# Exploring a nanobody's interface with a UPF0225 protein

The target was the UPF0225 protein SAMN05660443_0584 from Gammaproteobacteria, or possibly one domain of it.

Target sequence: MVTQPNHFCPCSSNKDYGLCCQPLHEGEAARTPEQLMRSRYTAYVLQLSDYLLATWHPDTRPEQLDLSSSPDWQGLDIVSYSQQGTQGRVHFKAWYQGGKGPECIEEESRFIKQKGRWYYLNGLIR

The binder was a nanobody of 123 residues, which began as: QVQLVETGGGLVQPGGSLRLSCTASGFPFRLFYMNWVRQAPGKGLEWLSRIRSDGSSTKYADSVKGRFTISRDNAKNTLYLQMNSLQPDDTAVYFCARNAEPFVPTSDDLASWGQGTQVTVSS

Predicted structure:
Amino acid sequence: MVTQPNHFCPCSSNKDYGLCCQPLHEGEAARTPEQLMRSRYTAYVLQLSDYLLATWHPDTRPEQLDLSSSPDWQGLDIVSYSQQGTQGRVHFKAWYQGGKGPECIEEESRFIKQKGRWYYLNGLIR
Amino acid sequence: QVQLVETGGGLVQPGGSLRLSCTASGFPFRLFYMNWVRQAPGKGLEWLSRIRSDGSSTKYADSVKGRFTISRDNAKNTLYLQMNSLQPDDTAVYFCARNAEPFVPTSDDLASWGQGTQVTVSS
Repeated sequence: MVTQPNHFCPCSSNKDYGLCCQPLHEGEAARTPEQLMRSRYTAYVLQLSDYLLATWHPDTRPEQLDLSSSPDWQGLDIVSYSQQGTQGRVHFKAWYQGGKGPECIEEESRFIKQKGRWYYLNGLIR
Repeated sequence: QVQLVETGGGLVQPGGSLRLSCTASGFPFRLFYMNWVRQAPGKGLEWLSRIRSDGSSTKYADSVKGRFTISRDNAKNTLYLQMNSLQPDDTAVYFCARNAEPFVPTSDDLASWGQGTQVTVSS
């Protein structure tokens, strides 16, 4: 079934979800660390905890996620990204509604490619 | 930058009480599980307590259950530990610590720590 793509992907790519993050959520491997990061952000918005855990590197993967206290996510800004061989970095701001107006997580996330697939490793929150 | 600053330690007599505070800045405090840990002289770190990001669930080590109460005020970015019925074995440096990732409830991967506050229980 084709989704009803009358809304842009939450990751702020200006593409419909069905043409942006949905294929990755359905099993397609991310081609780049940036694409994986966008799909993981969207997974947080849509509360797809299994996807988040599956794309988390086994060495750093938590046993569980508790997304029930998630904020109202408002968008993603990719500040910069780089890739060197099997290692990648993405610097981003993820916006949400705080108690005093918009707030964000600003993070430099690290990624590693293994066996043809990119995984989230960890991040430094700024 | 991430900062965690503990206050409220001091010298108390056995049976006494103290309330520790930890003020957080440089990260979205309300999205993280938070912890208290301590280190007694010559000992390793001991995890004491954890609180869910919204404050709705808490967990305690057996050594402090019933005597210590963790709480948080997300509007003030502050974590608290109320310590009652203190004994000499509670003497330690007390640290607040953030889990490595938002939304992760386990304490095994604590990424950020304060400088600690000394609690000394002595008659």

The site combined a target loop running from Pro62 to Trp73, the helix residue Tyr44, and strand residues including Tyr96, Ile105, Tyr120 and Ile125. Numbering is sequential along each chain and follows no antibody scheme. All structures and outcomes here were model predictions, and experiments might show otherwise. Each mutant was made from, and compared with, the best design so far, called the incumbent.

## 1. R30L

Binder Arg30, in CDR1, lay against target Tyr96 and hydrogen-bonded to the backbone of target Gln97. In the complex, R30L was predicted to be an affinity-reducing change, and it was dropped. Leucine still reached Tyr96, but its side chain cannot donate a hydrogen bond, which probably accounted for the loss.

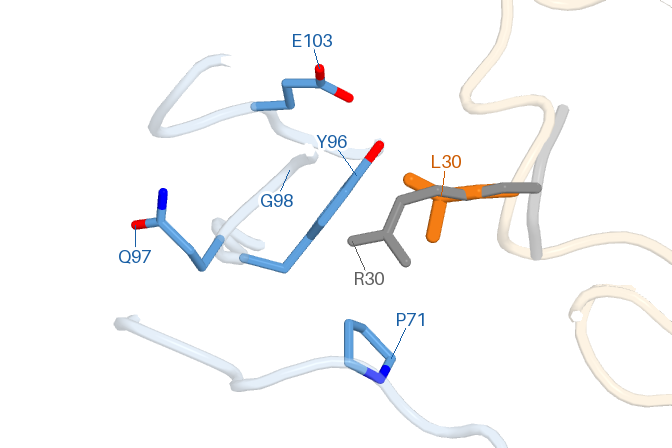
R30L, with the old side chain in gray, the new one in orange, and target residues including Tyr96 and Gln97 in blue. Each close-up shows one of several predicted models, with close polar atoms joined by dashes; the text follows the consensus of the predictions, so the two can differ.

## 2. Y33M

Binder Tyr33, also in CDR1, formed a hydrogen bond with target Asp66. The Y33M mutation compromised predicted affinity, so the starting design stayed. Methionine found no lasting contact with the target, suggesting that a flexible chain filled this space less well than an aromatic ring.

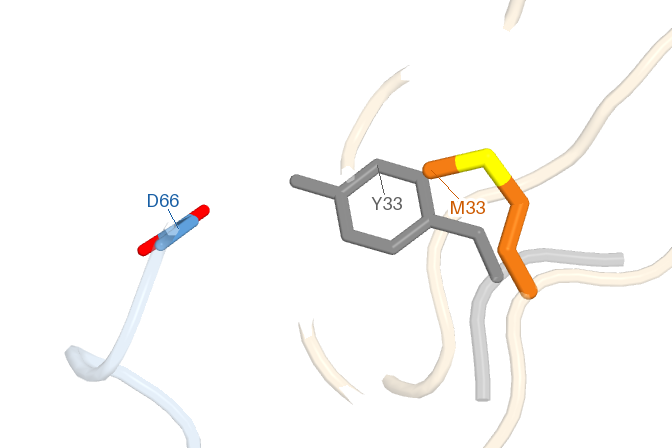
Y33M beside target Asp66.

## 3. F103T

Binder Phe103, in CDR3, nestled among target Tyr44, Leu67, Ser70, Pro71 and Trp73, while its backbone hydrogen-bonded to that of target Asp66. The computed effect of F103T on affinity was severely detrimental, and the change was discarded. The mutant could not be placed reliably on the target. Small, polar threonine presumably could not fill this largely hydrophobic pocket.

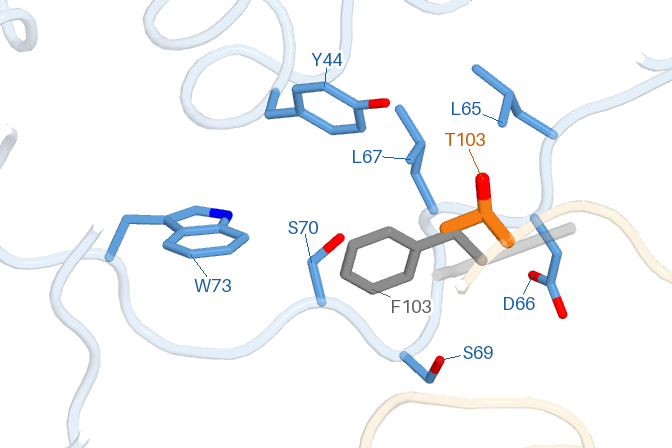
F103T laid onto the earlier design's pose, with target residues including Tyr44, Leu67 and Trp73.

## 4. P28F

Binder Pro28, in CDR1, rested on target Tyr96 and Ile105. P28F was modelled as a strongly affinity-reducing change and was not kept. Its binding arrangement was uncertain. Phenylalanine may have been too bulky here, or the loop may have depended on proline's restricted backbone.

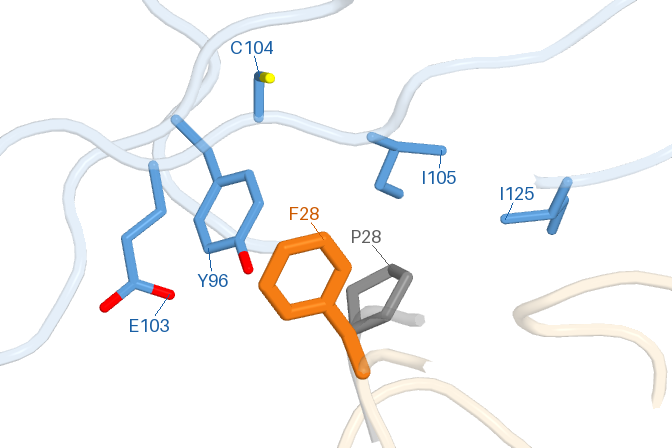
P28F near target Tyr96, Ile105 and Ile125.

## 5. N99P

Binder Asn99, at the start of CDR3, had no persistent contact with the target. The N99P mutation boosted predicted affinity, and this mutant became the incumbent. Proline made no lasting contact either, but binder Pro28 now reached target Ile125. One possibility is that proline stiffened CDR3 in a useful shape, influencing the interface from outside it.

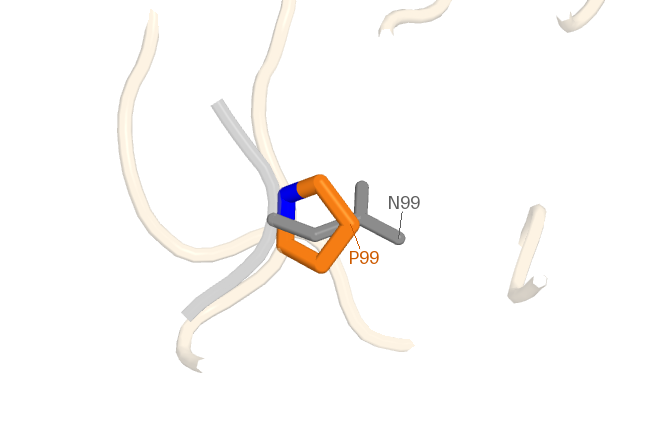
N99P, with no target residue close enough to be drawn.

## 6. D54G

Binder Asp54, in CDR2, sat against target Ser69. The expected effect of D54G on affinity was highly detrimental, and the incumbent stood. Glycine only grazed Ser69, and binder Pro28 lost its contact with target Ile125. Removing the side chain likely both reduced the contact surface and loosened CDR2.

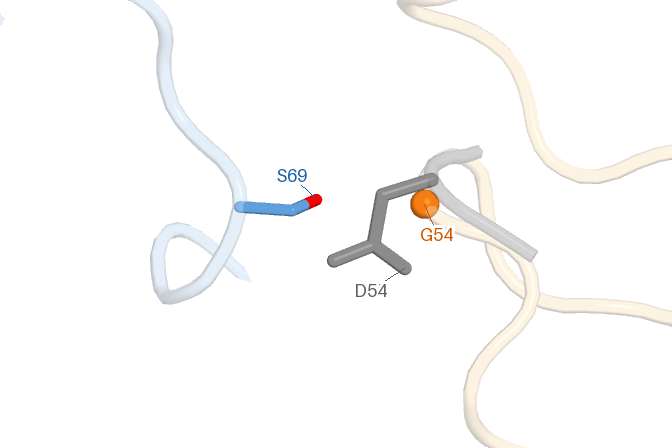
D54G beside target Ser69.

## 7. S53N

The neighbouring binder residue, Ser53, hydrogen-bonded to target Ser69. S53N was predicted to be a roughly affinity-neutral change, so the incumbent remained. Asparagine also bonded to Ser69, suggesting that either small polar side chain could do this job.

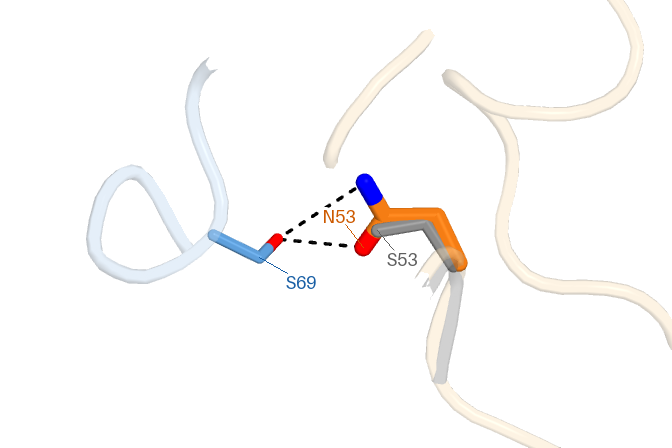
S53N beside target Ser69.

## 8. P105V

Binder Pro105, in CDR3, lay against target Gln64 and Asp66. The P105V mutation raised computed affinity and joined N99P in the incumbent. Valine kept the contact with Gln64 and added a hydrogen bond between their backbones. Proline lacks an amide hydrogen, so replacing it plausibly let the binder's main chain pair with the target loop.

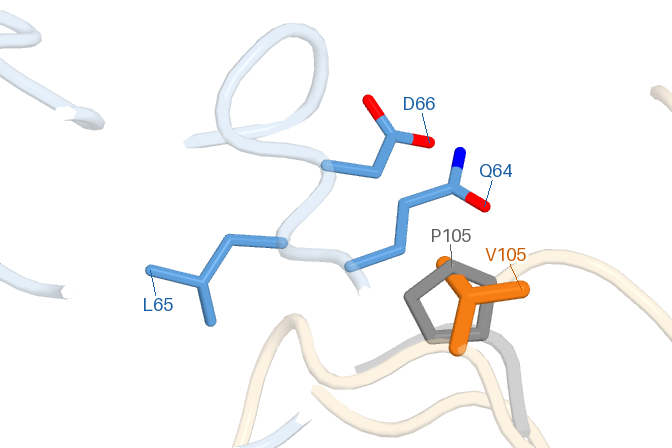
P105V alongside target Gln64, Leu65 and Asp66.

## 9. Y33F and S53N

Binder Tyr33 touched and hydrogen-bonded to target Asp66, while binder Ser53 bonded to target Ser69. The predicted effect of Y33F with S53N on affinity was beneficial, and both were carried forward.

Phe33 still leaned on Asp66, and Asn53 bonded to the backbone of Ser69. Binder Arg52 and Asp54 also gained contact with Ser69, the latter with a hydrogen bond, although Arg52 lost its bond to target Ser68. The tyrosine hydroxyl thus seemed dispensable. S53N had been about neutral earlier, but Y33F was never tried alone, so the gain belonged to the pair.

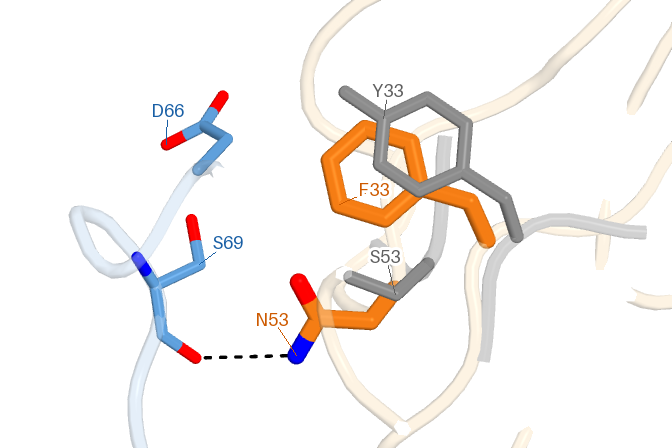
Y33F and S53N with target Asp66 and Ser69.

## 10. E101G and V105A

Binder Glu101, in CDR3, contacted target Trp56 and Tyr120 and hydrogen-bonded to the latter, while lying near the like charge of target Glu107. Binder Val105 touched target Gln64 and Asp66 and shared a backbone bond with Gln64. Together, E101G and V105A were computed to be strongly affinity-reducing, and neither was kept.

Gly101 made no stable contact, while Ala105 held on to Gln64 but lost Asp66. Binder Thr106 met target Glu63 and Gln64, binder Asp108 approached the similarly charged Glu63, and binder Arg52 left target Ser69. Lost packing may have outweighed any relief from repulsion at Glu107, but this mutant could not separate the two changes.

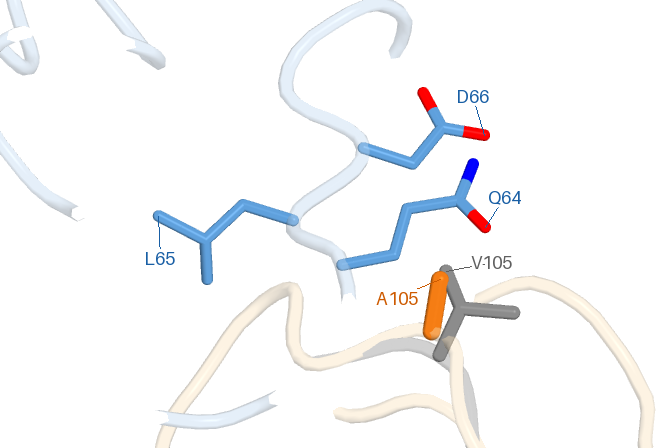
V105A alongside target Gln64, Leu65 and Asp66.

## 11. F32V and F103Y

Binder Phe32, in CDR1, rested on target Ile125, and binder Phe103 occupied the pocket around target Tyr44, Leu67 and Trp73. F32V with F103Y severely compromised modelled affinity, and the incumbent stayed. No dependable structure of the complex emerged. Valine may have fallen short of Ile125, or the pocket may have had no room for a hydroxyl.

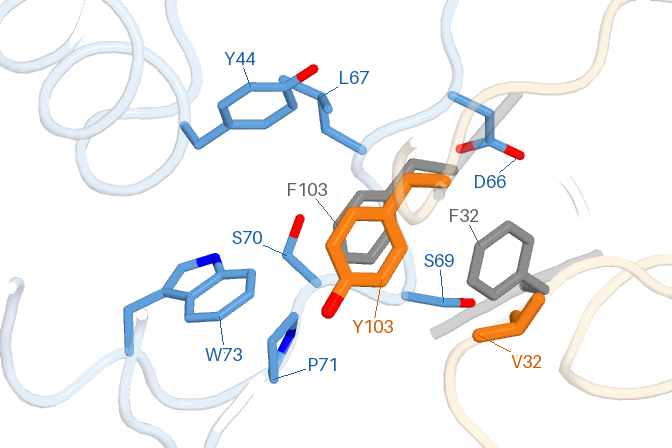
F103Y and F32V, with target residues including Tyr44, Leu67, Pro71 and Trp73.

## 12. V105A

This mutant changed only binder Val105, which paired with the backbone of target Gln64 and touched both it and Asp66. The expected effect of V105A on affinity was very detrimental, and it was rejected. This time alanine lost Gln64 and merely brushed Asp66. Binder Asp109 met target Pro62, and binder Asp108 again neared target Glu63.

Valine's branched side chain probably helped hold the loop in register. Since V105A sufficed for a large loss, the cost of E101G in mutant 10 remained unknown.

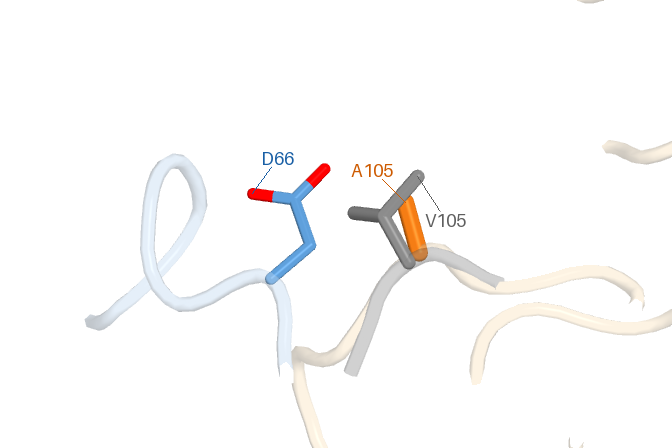
V105A near target Asp66, with the old binder laid onto the new pose.

## 13. R52L and P102S

Binder Arg52, in CDR2, formed a salt bridge with target Asp66 and touched target Ser69. Binder Pro102, in CDR3, only skimmed target Leu65 and Ile105. The variant with R52L and P102S was predicted to have greatly reduced affinity and was set aside. Its position on the target was unresolved. Leucine cannot form a salt bridge and serine may have relaxed CDR3, so either could have been responsible.

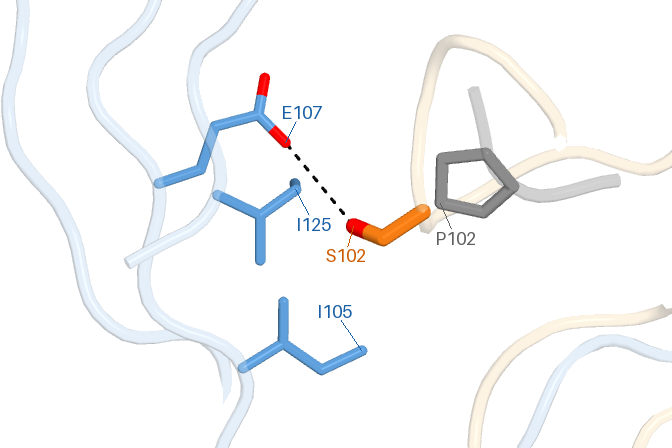
P102S near target Ile105, Glu107 and Ile125.

## 14. V105Y

Binder Val105, lying against target Gln64 and Asp66, was exchanged for a large aromatic residue. The V105Y mutation sharply lowered computed affinity, so valine stayed. Tyrosine touched target Gln64, Leu65 and Asp66 and hydrogen-bonded to Gln64, but the bond between the backbones was gone. Broader contact apparently did not make up for disturbed main-chain pairing.

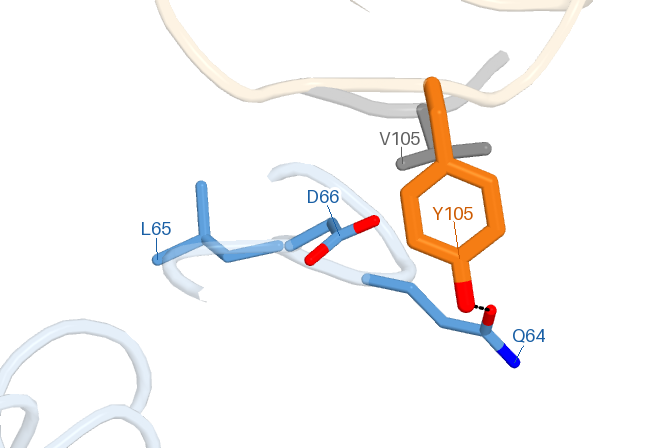
V105Y alongside target Gln64, Leu65 and Asp66.

## 15. V105P

This change returned binder Val105, the backbone partner of target Gln64, to the original proline. The modelled effect on affinity was strongly detrimental, and the incumbent held. Proline touched target Gln64 and Asp66 without the backbone bond, supporting the interpretation of mutant 8. Elsewhere, binder Leu31 lost target Ile105, and binder Arg52 traded contact with target Ser69 for a bond to Ser68.

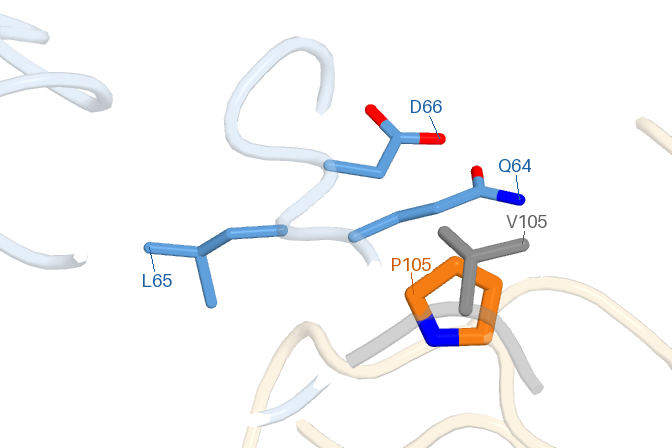
V105P alongside target Gln64, Leu65 and Asp66.

## 16. F33R and V104T

Binder Phe33 leaned on target Asp66, and binder Val104, in CDR3, on target Pro62. F33R with V104T was predicted to be a strongly affinity-reducing combination and was dropped. Arg33 formed a salt bridge with Asp66, and Thr104 still touched Pro62. However, the binder's CDR2 contacts shifted, with Asp54 losing its bond to target Ser69, and binder Asp108 drew near target Glu63.

A second arginine at Asp66 may have unsettled CDR2, or polar threonine may have suited Pro62 poorly. Either way, a new salt bridge did not guarantee a better design.

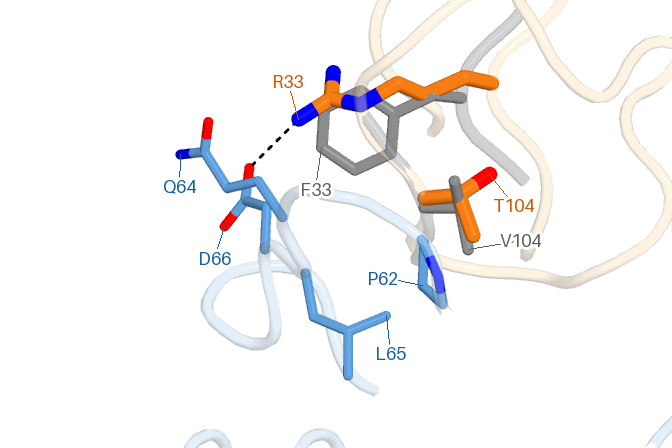
V104T and F33R with target Pro62, Gln64, Leu65 and Asp66.

## 17. L31Q

Binder Leu31, in CDR1, sat among target Pro71, Tyr96 and Ile105. The L31Q mutation badly compromised expected affinity, and leucine was retained. The mutant had no trustworthy placement on the target. Burying a polar amide against this mostly nonpolar patch would likely cost hydrogen bonds to water with little in return.

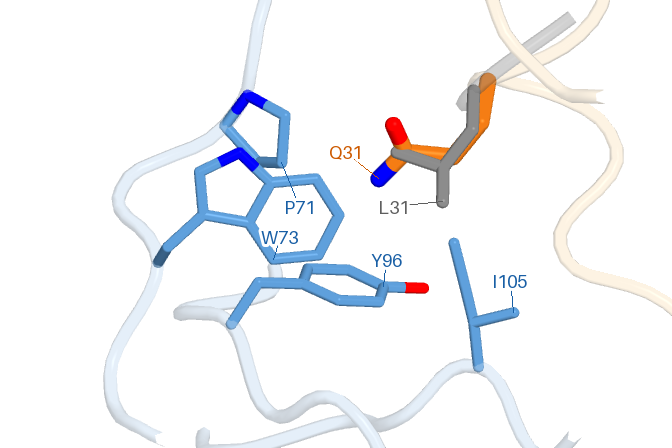
L31Q among target Pro71, Trp73, Tyr96 and Ile105.

## 18. R52K

Binder Arg52 held its salt bridge with target Asp66 and lay against target Ser69. The predicted effect of R52K on affinity was beneficial, and this mutant became the incumbent. Lysine kept the salt bridge and exchanged the Ser69 contact for a hydrogen bond to target Ser68, while binder Leu31 lost target Ile105. Arginine had also reached Ser68 in poorer designs, so that bond alone did not explain the gain. Lysine's smaller charged group may simply have fitted better.

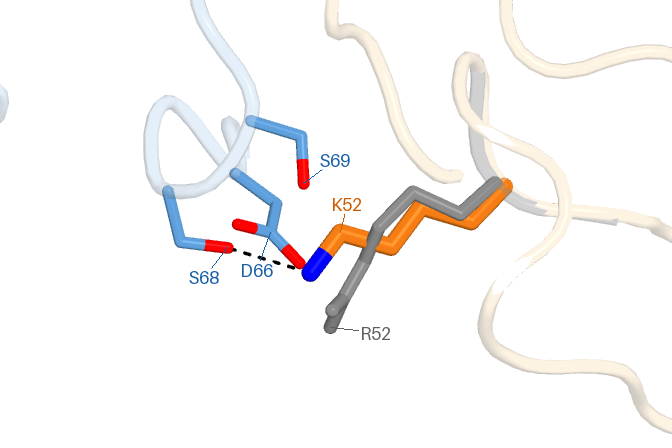
R52K with target Asp66, Ser68 and Ser69.

## What the target wants from a binder

The best design was mutant 18, which carried Y33F, R52K, S53N, N99P and P105V and was predicted to bind far better than the starting nanobody.

Final sequence: QVQLVETGGGLVQPGGSLRLSCTASGFPFRLFFMNWVRQAPGKGLEWLSRIKNDGSSTKYADSVKGRFTISRDNAKNTLYLQMNSLQPDDTAVYFCARPAEPFVVTSDDLASWGQGTQVTVSS

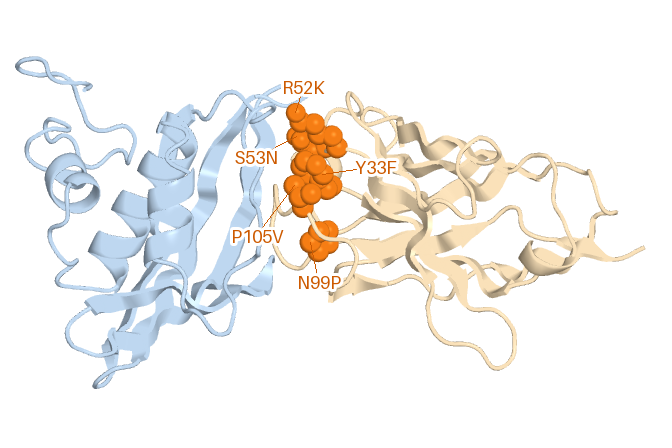
The whole final complex, with the target in pale blue, the binder in pale orange, and side chains that differ from the start as orange spheres.

The predictions favored a hydrophobic core, with binder Phe103 in the pocket around target Tyr44, Leu67 and Trp73, and binder Pro28 and Leu31 on the patch formed by target Pro71, Tyr96 and Ile105. At target Asp66, they favored an aromatic ring at binder position 33 and a positive charge, preferably lysine, at 52. Small polar side chains at binder positions 53 and 54 suited target Ser69.

In the binder's CDR3, they favored proline at 99 and valine at 105, which combined moderate bulk with a backbone able to pair with target Gln64. Binder Phe32, Glu101, Pro102 and Val104 also lined the final interface, but were changed only in pairs, so their individual importance stayed uncertain.

The predictions argued against putting small or polar side chains into the hydrophobic core, and against phenylalanine at binder position 28, leucine in place of Arg30, methionine at 33, glycine at 54, and alanine, tyrosine or proline at 105.